The starting design is an antibody Fv directed at a barstar (barnase inhibitor) domain-containing protein from Spirochaetota. Every structure and outcome here comes from computational prediction, and none has been measured in the lab.

Target sequence: MGIDIHIEDENGVTLQIIYSDIRNLFSEVVNKLNTNEFWKCIDPYGDTIFNHLQFPTVVAEINKIELSFIDEIHKREINEIKKLINDINITNHLYLCFVGE

Starting design: VH: QVQLLESGGKLVKPGGSLRLSCAASGFRSSKYDLIWIRQAPGKGLEWISYINKKGSNIIYADSLMGRFTISRDNAKNSLYLQMNSLRTEDTAVYYCARPRITYRLGKVYFPGIEHWGQGTLVTVSS VL: DIVMTQSPLSLPVTPGEPASISCRSSQSLVDEEGDTYLEWYLQKPGQSPQLLIYLASNRFSGVPDRFSGSGSGTDFTLKISRVEAEDAGVYYCMQSIQALLTFGGGTKVEIK

Here is the predicted structure of the unmutated complex.
Amino acid sequence: MGIDIHIEDENGVTLQIIYSDIRNLFSEVVNKLNTNEFWKCIDPYGDTIFNHLQFPTVVAEINKIELSFIDEIHKREINEIKKLINDINITNHLYLCFVGE
Amino acid sequence: QVQLLESGGKLVKPGGSLRLSCAASGFRSSKYDLIWIRQAPGKGLEWISYINKKGSNIIYADSLMGRFTISRDNAKNSLYLQMNSLRTEDTAVYYCARPRITYRLGKVYFPGIEHWGQGTLVTVSS
Amino acid sequence: DIVMTQSPLSLPVTPGEPASISCRSSQSLVDEEGDTYLEWYLQKPGQSPQLLIYLASNRFSGVPDRFSGSGSGTDFTLKISRVEAEDAGVYYCMQSIQALLTFGGGTKVEIK
């Protein structure tokens, strides 16, 4: 079950993909945090879309993912994703999408 | 897991036509751009065509001279390559692939091809 | 348009020894932001290619840390610190600065 993060414009053009589908990182997060109010809303089999006003919440939730919660294989991947997501400048024309299987 | 499986490669006479298919699984193809790459026997890799996730932006290598058409059917999770006016130099293993993408300064980049199919052999011979 | 030249064409290596593969581009692969658009692939005998390194120096997920990429501008190197039997195959560099992707001619690594 692979989940990637896509950054898209208003026309659905993909501007960036934060890849996690090879290592199943976000699938593990969704599964392990299935009672968490944010993560339980992420659809592992569809799209879950956030607008620019919601982006700070998404960033905060990703930054909250504890390294002790993450398998050793995924620790480098999550650190890279945290860096990438914190550097993204989301304007009112951009959307963040968790893209499930 | 992400998988790409090509089919349709066979022996064809020069001047003939052939349609290759690529079945995607483990991801929704409608969310990703896809490419075709070929490799002549004993030779290196050659990118030949690109199609974006919506099918609205298509690029071909100049060497194809308008003889090939890339297409996709996202409802079937599939990618296609229609090859016409085949020549002996088109003999190759044909791979479908899913590249990484990034968009910067109004330009699309493909920094790495992370998923490749197994390939399908097309032989063009008399 | 961008020509990628690899050397050597063939590289016999004793297991446990280091290996170094060179790739040269006819044009700079650095964009205005400073990113370098060069990738490395390994094609093992009878298999499709697999991504090893992207953007010159980043190891792809699951690639052992004995593989490292370096270089800038037009000159690039892939290093394998200690070659293992499973590393045999043909290595390709690829430029991704242009949409018309081009590959090097390949370097065949053979285990002696």

Residues are numbered sequentially along each chain, not by an antibody scheme. The heavy chain makes most of the contacts. Its CDR-H1 meets target D4, H6, D47 and the C-terminus, its CDR-H2 reaches target E8 and N11 to T14, and its CDR-H3 follows target L15 to D21. The light chain's CDR-L2 rests against target I22 and R23. Each round is compared with the working design, the best so far.

## Round 1

Q: What do heavy F27L/R28D/R100K and light F60G do to the starting design?

A: They bring a large predicted loss. Heavy R28 forms a salt bridge with target D47, hydrogen-bonds to the backbone of target G100 and lies against target G46 and E101. Aspartate would put a negative charge in this acidic patch, a plausible cause. Heavy R100 and light F60 also have contacts at stake, with target Y19 and I22. The variant cannot be placed reliably, so its contacts are unknown.

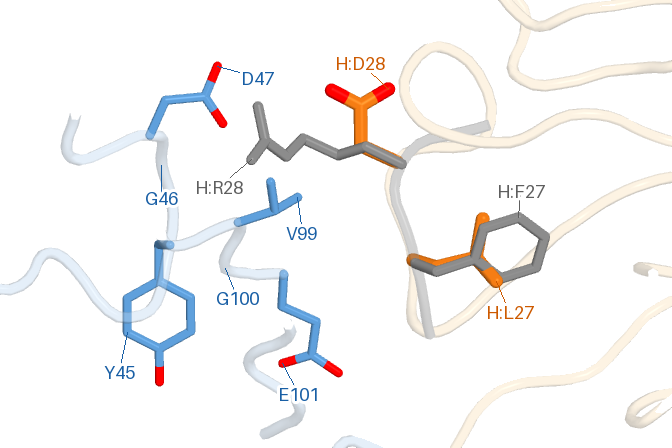
Heavy R28D/F27L overlaid on the working design's pose near target D47 and E101, with old side chains gray, new ones orange and target residues blue. Only one of the repeated predictions is pictured each time, with dashes for its possible hydrogen bonds; some don't hold up in repeat predictions, and the text doesn't count them.

## Round 2

Q: How do heavy R28Y/T102R and light Y54A/S61P fare?

A: The predicted effect is strongly negative, and no dependable pose emerges. Tyrosine offers bulk at heavy 28 but no charge to pair with target D47. Proline at light 61 removes the hydroxyl available to hydrogen-bond with target R23. Either could contribute.

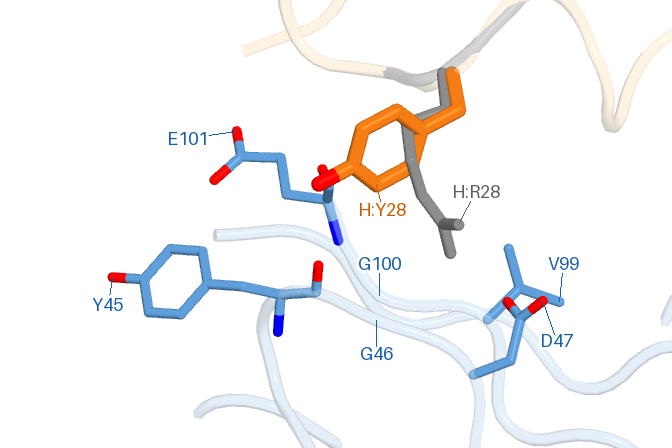
Heavy R28Y overlaid on the working design's pose beside target G46, D47 and E101.

## Round 3

Q: What happens with heavy R28G and light Y54F?

A: This pair is predicted to diminish binding sharply. Light Y54 only grazes target E80 and loses just a hydroxyl, whereas glycine removes the whole side chain that reaches target D47. Heavy R28G is the likelier cause, though there is no trustworthy pose to check.

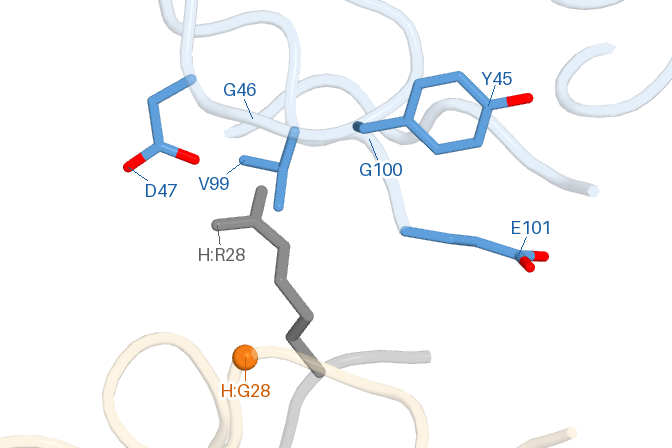
Heavy R28G with target G46, D47, G100 and E101.

## Round 4

Q: What is the effect of heavy I101V/Y103L/P111E and light E32S?

A: The variant is expected to be a weaker binder. Heavy I101 sits against target I17, and heavy Y103 lies on target L15 and pairs with its backbone. Smaller side chains might loosen that fit, while losing heavy P111, which has no steady target contact, might make CDR-H3 more flexible. The pose is too uncertain to separate these possibilities.

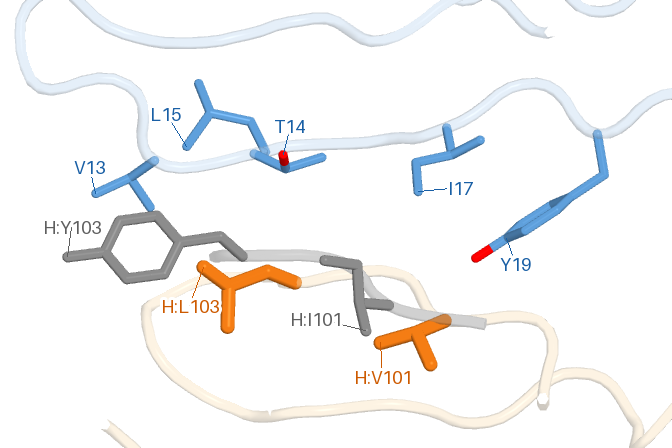
Heavy Y103L/I101V near target L15, I17 and Y19.

## Round 5

Q: Where does heavy R28N/R100F lead?

A: It leads to a large predicted loss, with the pose unresolved. Asparagine can hydrogen-bond, but it is short and neutral and cannot reproduce the salt bridge to target D47. Phenylalanine at heavy 100 could in principle stack on target Y19, but any such benefit fails to rescue the pair.

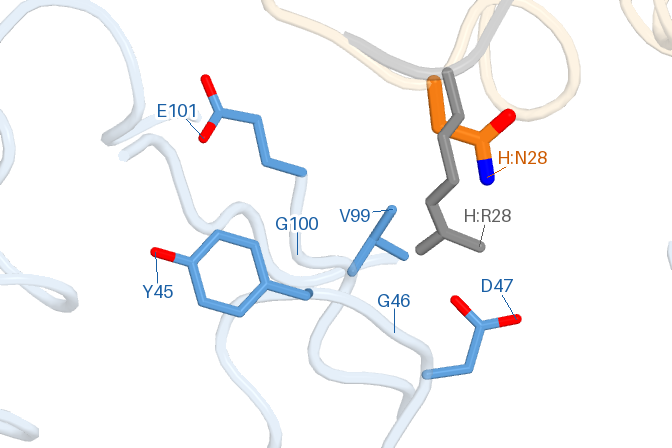
Heavy R28N overlaid on the working design's pose near target D47 and G100.

## Round 6

Q: How does heavy G26L/F27V/R28K/R98S compare with the working design?

A: It is predicted to be very harmful. Lysine keeps the charge at heavy 28 but lacks arginine's broad hydrogen-bonding head. Heavy R98S also removes the partner in a salt bridge with target D21, and the other substitutions may reshape CDR-H1. With no reliable pose, lysine cannot be blamed alone.

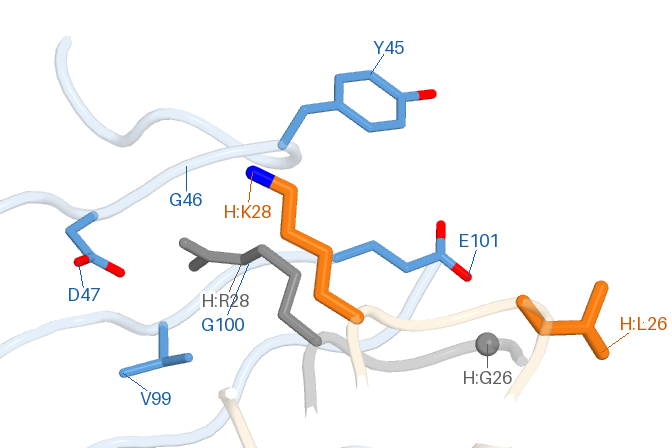
Heavy R28K/G26L overlaid on the working design's pose beside target D47 and E101.

## Round 7

Q: What comes of heavy K31H/R100I and light R59Q/S61D?

A: Binding is predicted to fall steeply, and the variant has no settled position. Heavy K31 forms a salt bridge with target D47 and leans on target V99. Histidine, shorter and mostly neutral, probably does this poorly. Light R59Q removes a positive charge near target R76, but any relief is outweighed.

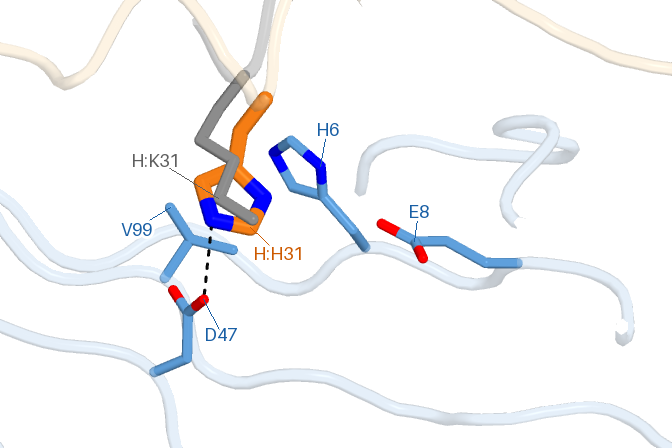
Heavy K31H among target H6, E8, D47 and V99.

## Round 8

Q: What is predicted for heavy K53E/V108I/F110I and light N58D?

A: The predicted effect is negative. Of these positions, only heavy K53 steadily touches the target, forming a salt bridge with E8 and hydrogen bonds with T14 and the G12 backbone. Glutamate could be repelled by target E8, although the uncertain pose leaves this an inference.

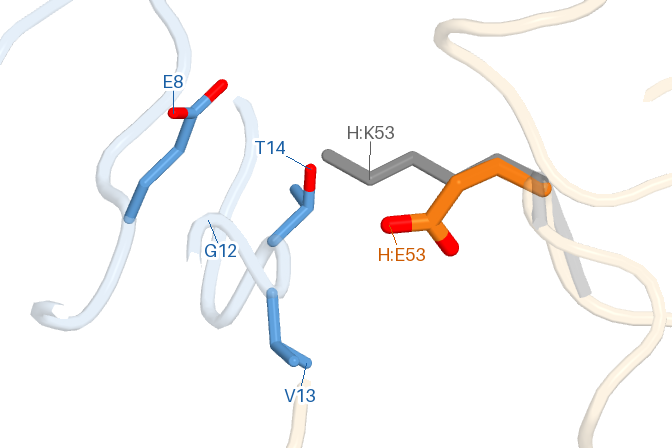
Heavy K53E near target E8, G12 and T14.

## Round 9

Q: How does the design respond to heavy K53N/T102Y/Y103L and light S61G?

A: The set is predicted to boost binding, and it becomes the working design. The pose shifts. Heavy N53 gives up the salt bridge to target E8, but nestles against target V13 and T14 and hydrogen-bonds to G12 and T14. A short, neutral amide seems well suited to this stretch of backbone.

Heavy L103 lies against target L15 and Q16, with a backbone hydrogen bond to Q16 in place of the one to L15, while heavy Y102 only brushes them. Heavy K31 gains backbone hydrogen bonds to target H6 and T14, and heavy K54 trades its bond to target N11 for contact with G12. The light chain loses its hold on target I22 and R23.

No single substitution can take the credit. Heavy Y103L was also part of round 4's predicted loss, a reminder that a group's result need not describe each member.

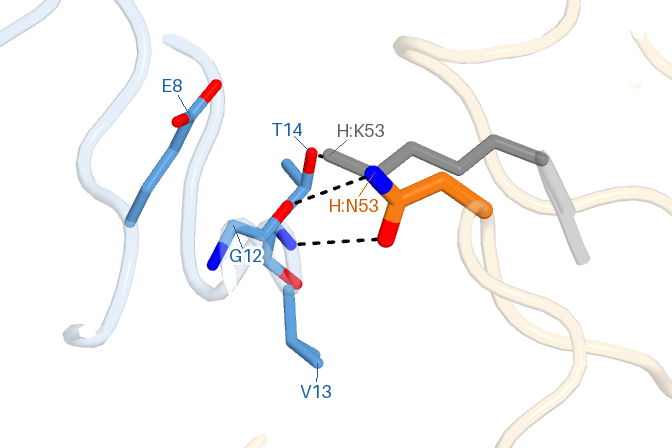
Heavy K53N with target E8, G12, V13 and T14.

## Round 10

Q: What do heavy I101P and light T36N do?

A: They give a large predicted gain and are carried into the working design. Heavy P101 keeps isoleucine's contact with target L15, Q16 and I17 and its backbone pairing with I17, but loses those with T14 and Y19. Heavy R100 now hydrogen-bonds to the target I17 backbone, and both it and heavy E114 come off target Y19.

Proline may hold CDR-H3 in a shape that fits this strand. Light 36 has no steady target contact before or after, so the proline is the likelier contributor, though it is not tested alone.

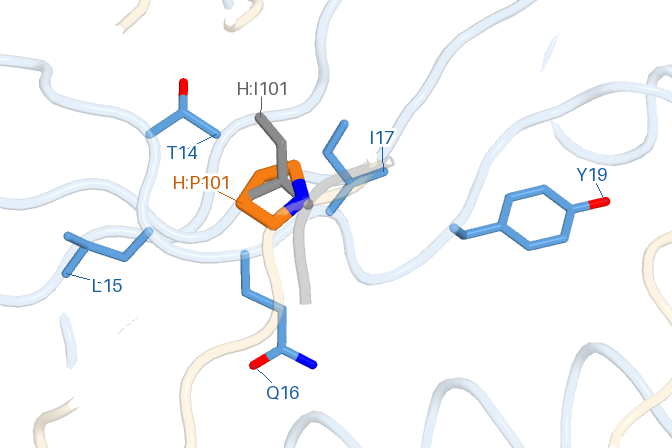
Heavy I101P along target T14 to I17 and Y19.

## Round 11

Q: How does heavy R28Y/Y32H/R98S/P101D fare?

A: It is expected to be a much weaker binder, and its placement is unclear. Heavy Y32 hydrogen-bonds to target D4 and covers target H6 and I17, which the smaller histidine may not manage. The arginine facing target D47 and the proline on the strand are also gone, so there are several plausible causes.

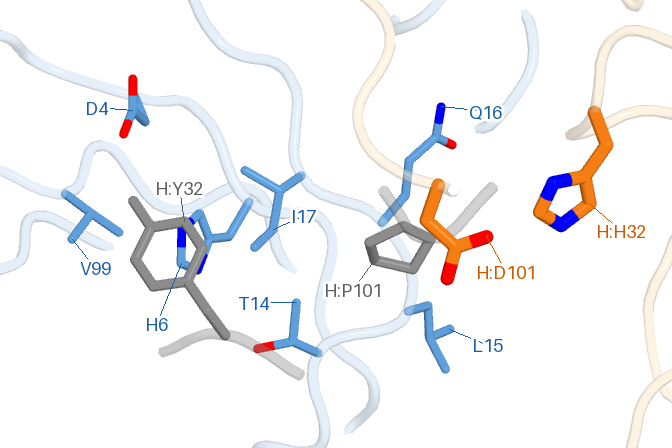
Heavy P101D/Y32H near target D4, H6 and L15 to I17.

## Round 12

Q: What follows from heavy Y102E/L103P?

A: A large predicted loss follows. The substituted positions keep similar contacts: heavy E102 skims target L15 to I17, and heavy P103 still meets L15 and Q16. However, heavy P101 loses its fit against target L15 and Q16, and heavy V108 comes off L15. The substitutions probably distort the loop and displace their neighbors.

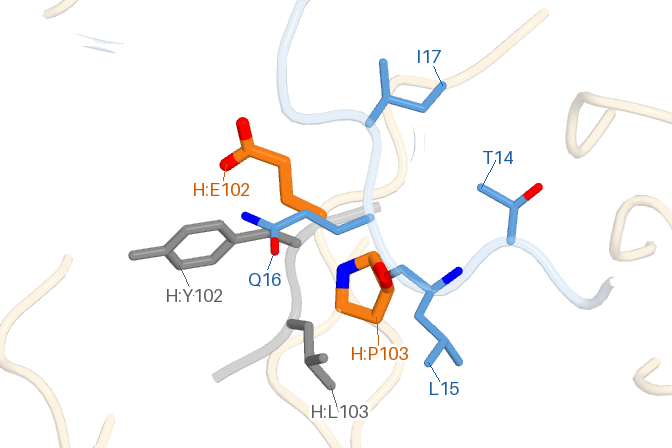
Heavy L103P/Y102E beside target T14 to I17.

## Round 13

Q: What is the outcome of heavy N53G and light F60L?

A: The pair is predicted to diminish binding. Glycine loses asparagine's steady contacts with target G12, V13 and T14, and heavy K31 loses its backbone hydrogen bond to target H6. Light F60 was only grazing target I22, so the loss of that contact probably matters less than the missing amide.

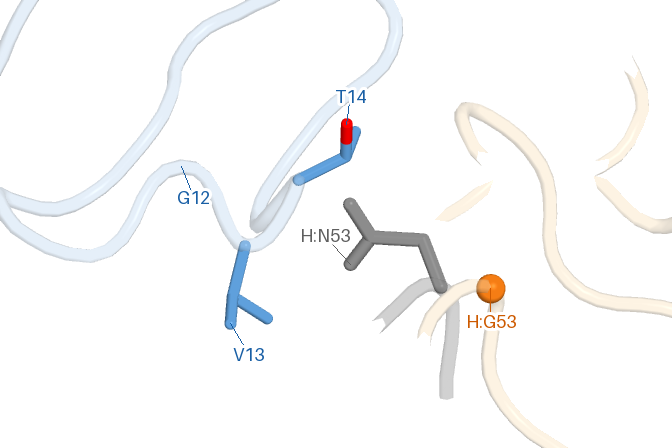
Heavy N53G with target G12, V13 and T14.

## Round 14

Q: What does heavy R100L/P101D do to the working design?

A: The predicted effect is strongly negative, with no credible pose. Leucine's side chain cannot hydrogen-bond to the target I17 backbone. Aspartate gives up proline's rigidity and brings a charge near the nonpolar target L15 and I17. Both could weaken the fit along the strand.

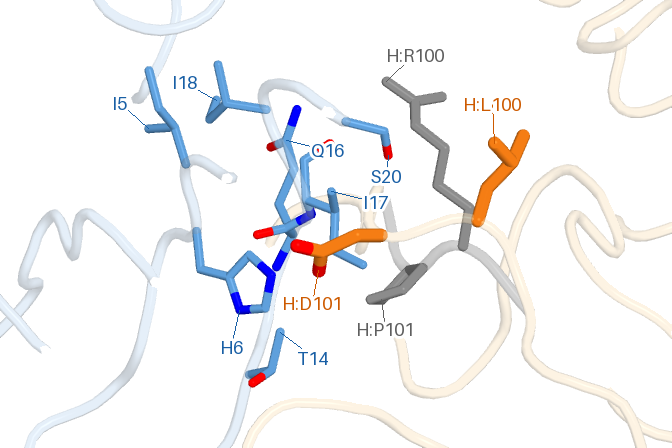
Heavy P101D/R100L overlaid on the working design's pose near target Q16, I17 and I18.

## Round 15

Q: How does heavy Y102T/E114P turn out?

A: It is predicted to be very harmful. Heavy T102 settles against target Q16 and heavy P114 against target Y19, where the old residues scarcely touched the target, but heavy P101 loses contact with target L15. The contacts do not explain so large a loss, though a change in loop shape might.

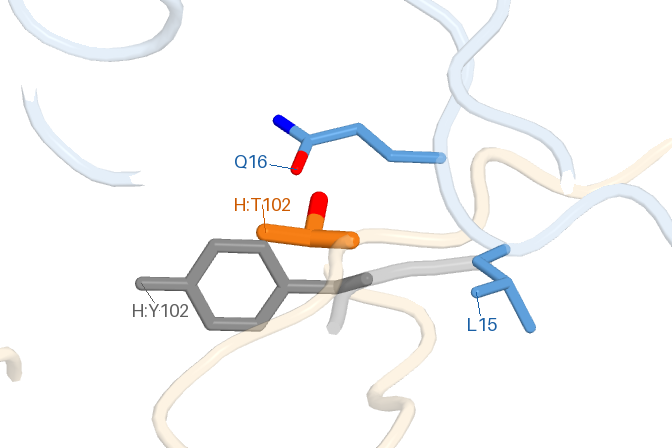
Heavy Y102T beside target L15 and Q16.

## What the target wants

The best design overall comes from round 10 and carries heavy K53N/I101P/T102Y/Y103L and light T36N/S61G. It is expected to be a much stronger binder than the start, and its interface is modelled with confidence.

Final design: VH: QVQLLESGGKLVKPGGSLRLSCAASGFRSSKYDLIWIRQAPGKGLEWISYINNKGSNIIYADSLMGRFTISRDNAKNSLYLQMNSLRTEDTAVYYCARPRPYLRLGKVYFPGIEHWGQGTLVTVSS VL: DIVMTQSPLSLPVTPGEPASISCRSSQSLVDEEGDNYLEWYLQKPGQSPQLLIYLASNRFGGVPDRFSGSGSGTDFTLKISRVEAEDAGVYYCMQSIQALLTFGGGTKVEIK

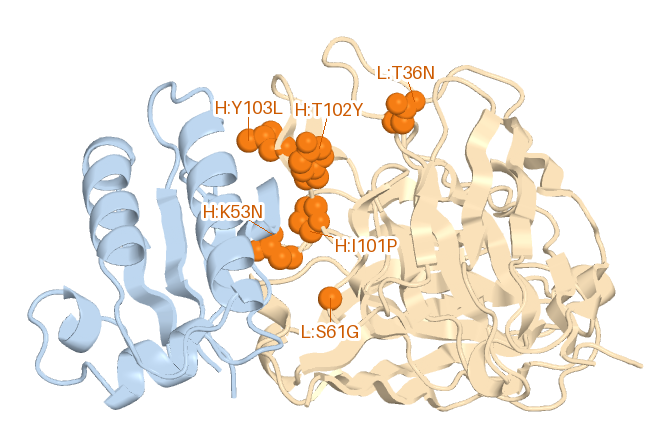
The whole final complex, with the target pale blue, the binder pale orange and side chains that differ from the start as orange spheres.

The predictions favor an interface carried by the heavy chain. In CDR-H1, they favor long, positive side chains: R28 facing target D47, and K31 facing target E8 and D47. Aromatic heavy Y32 joins them, covering target H6 and I17 and bonding to D4. In CDR-H2, they favor a short, neutral amide at heavy 53 for target G12 to T14, with heavy K54 alongside.

Along target L15 to I17, they favor heavy R100 bonding to the backbone, rigid P101, and nonpolar L103 and V108. Heavy Y102 touches little, but both variants that replace it fare far worse.

The predictions argue against replacing heavy R28, placing acidic residues at heavy 53, 101 or 102, stripping heavy 53 to glycine, and adding proline at heavy 103 or 114. Each of these changes came with others, so the warnings are inferences from combinations.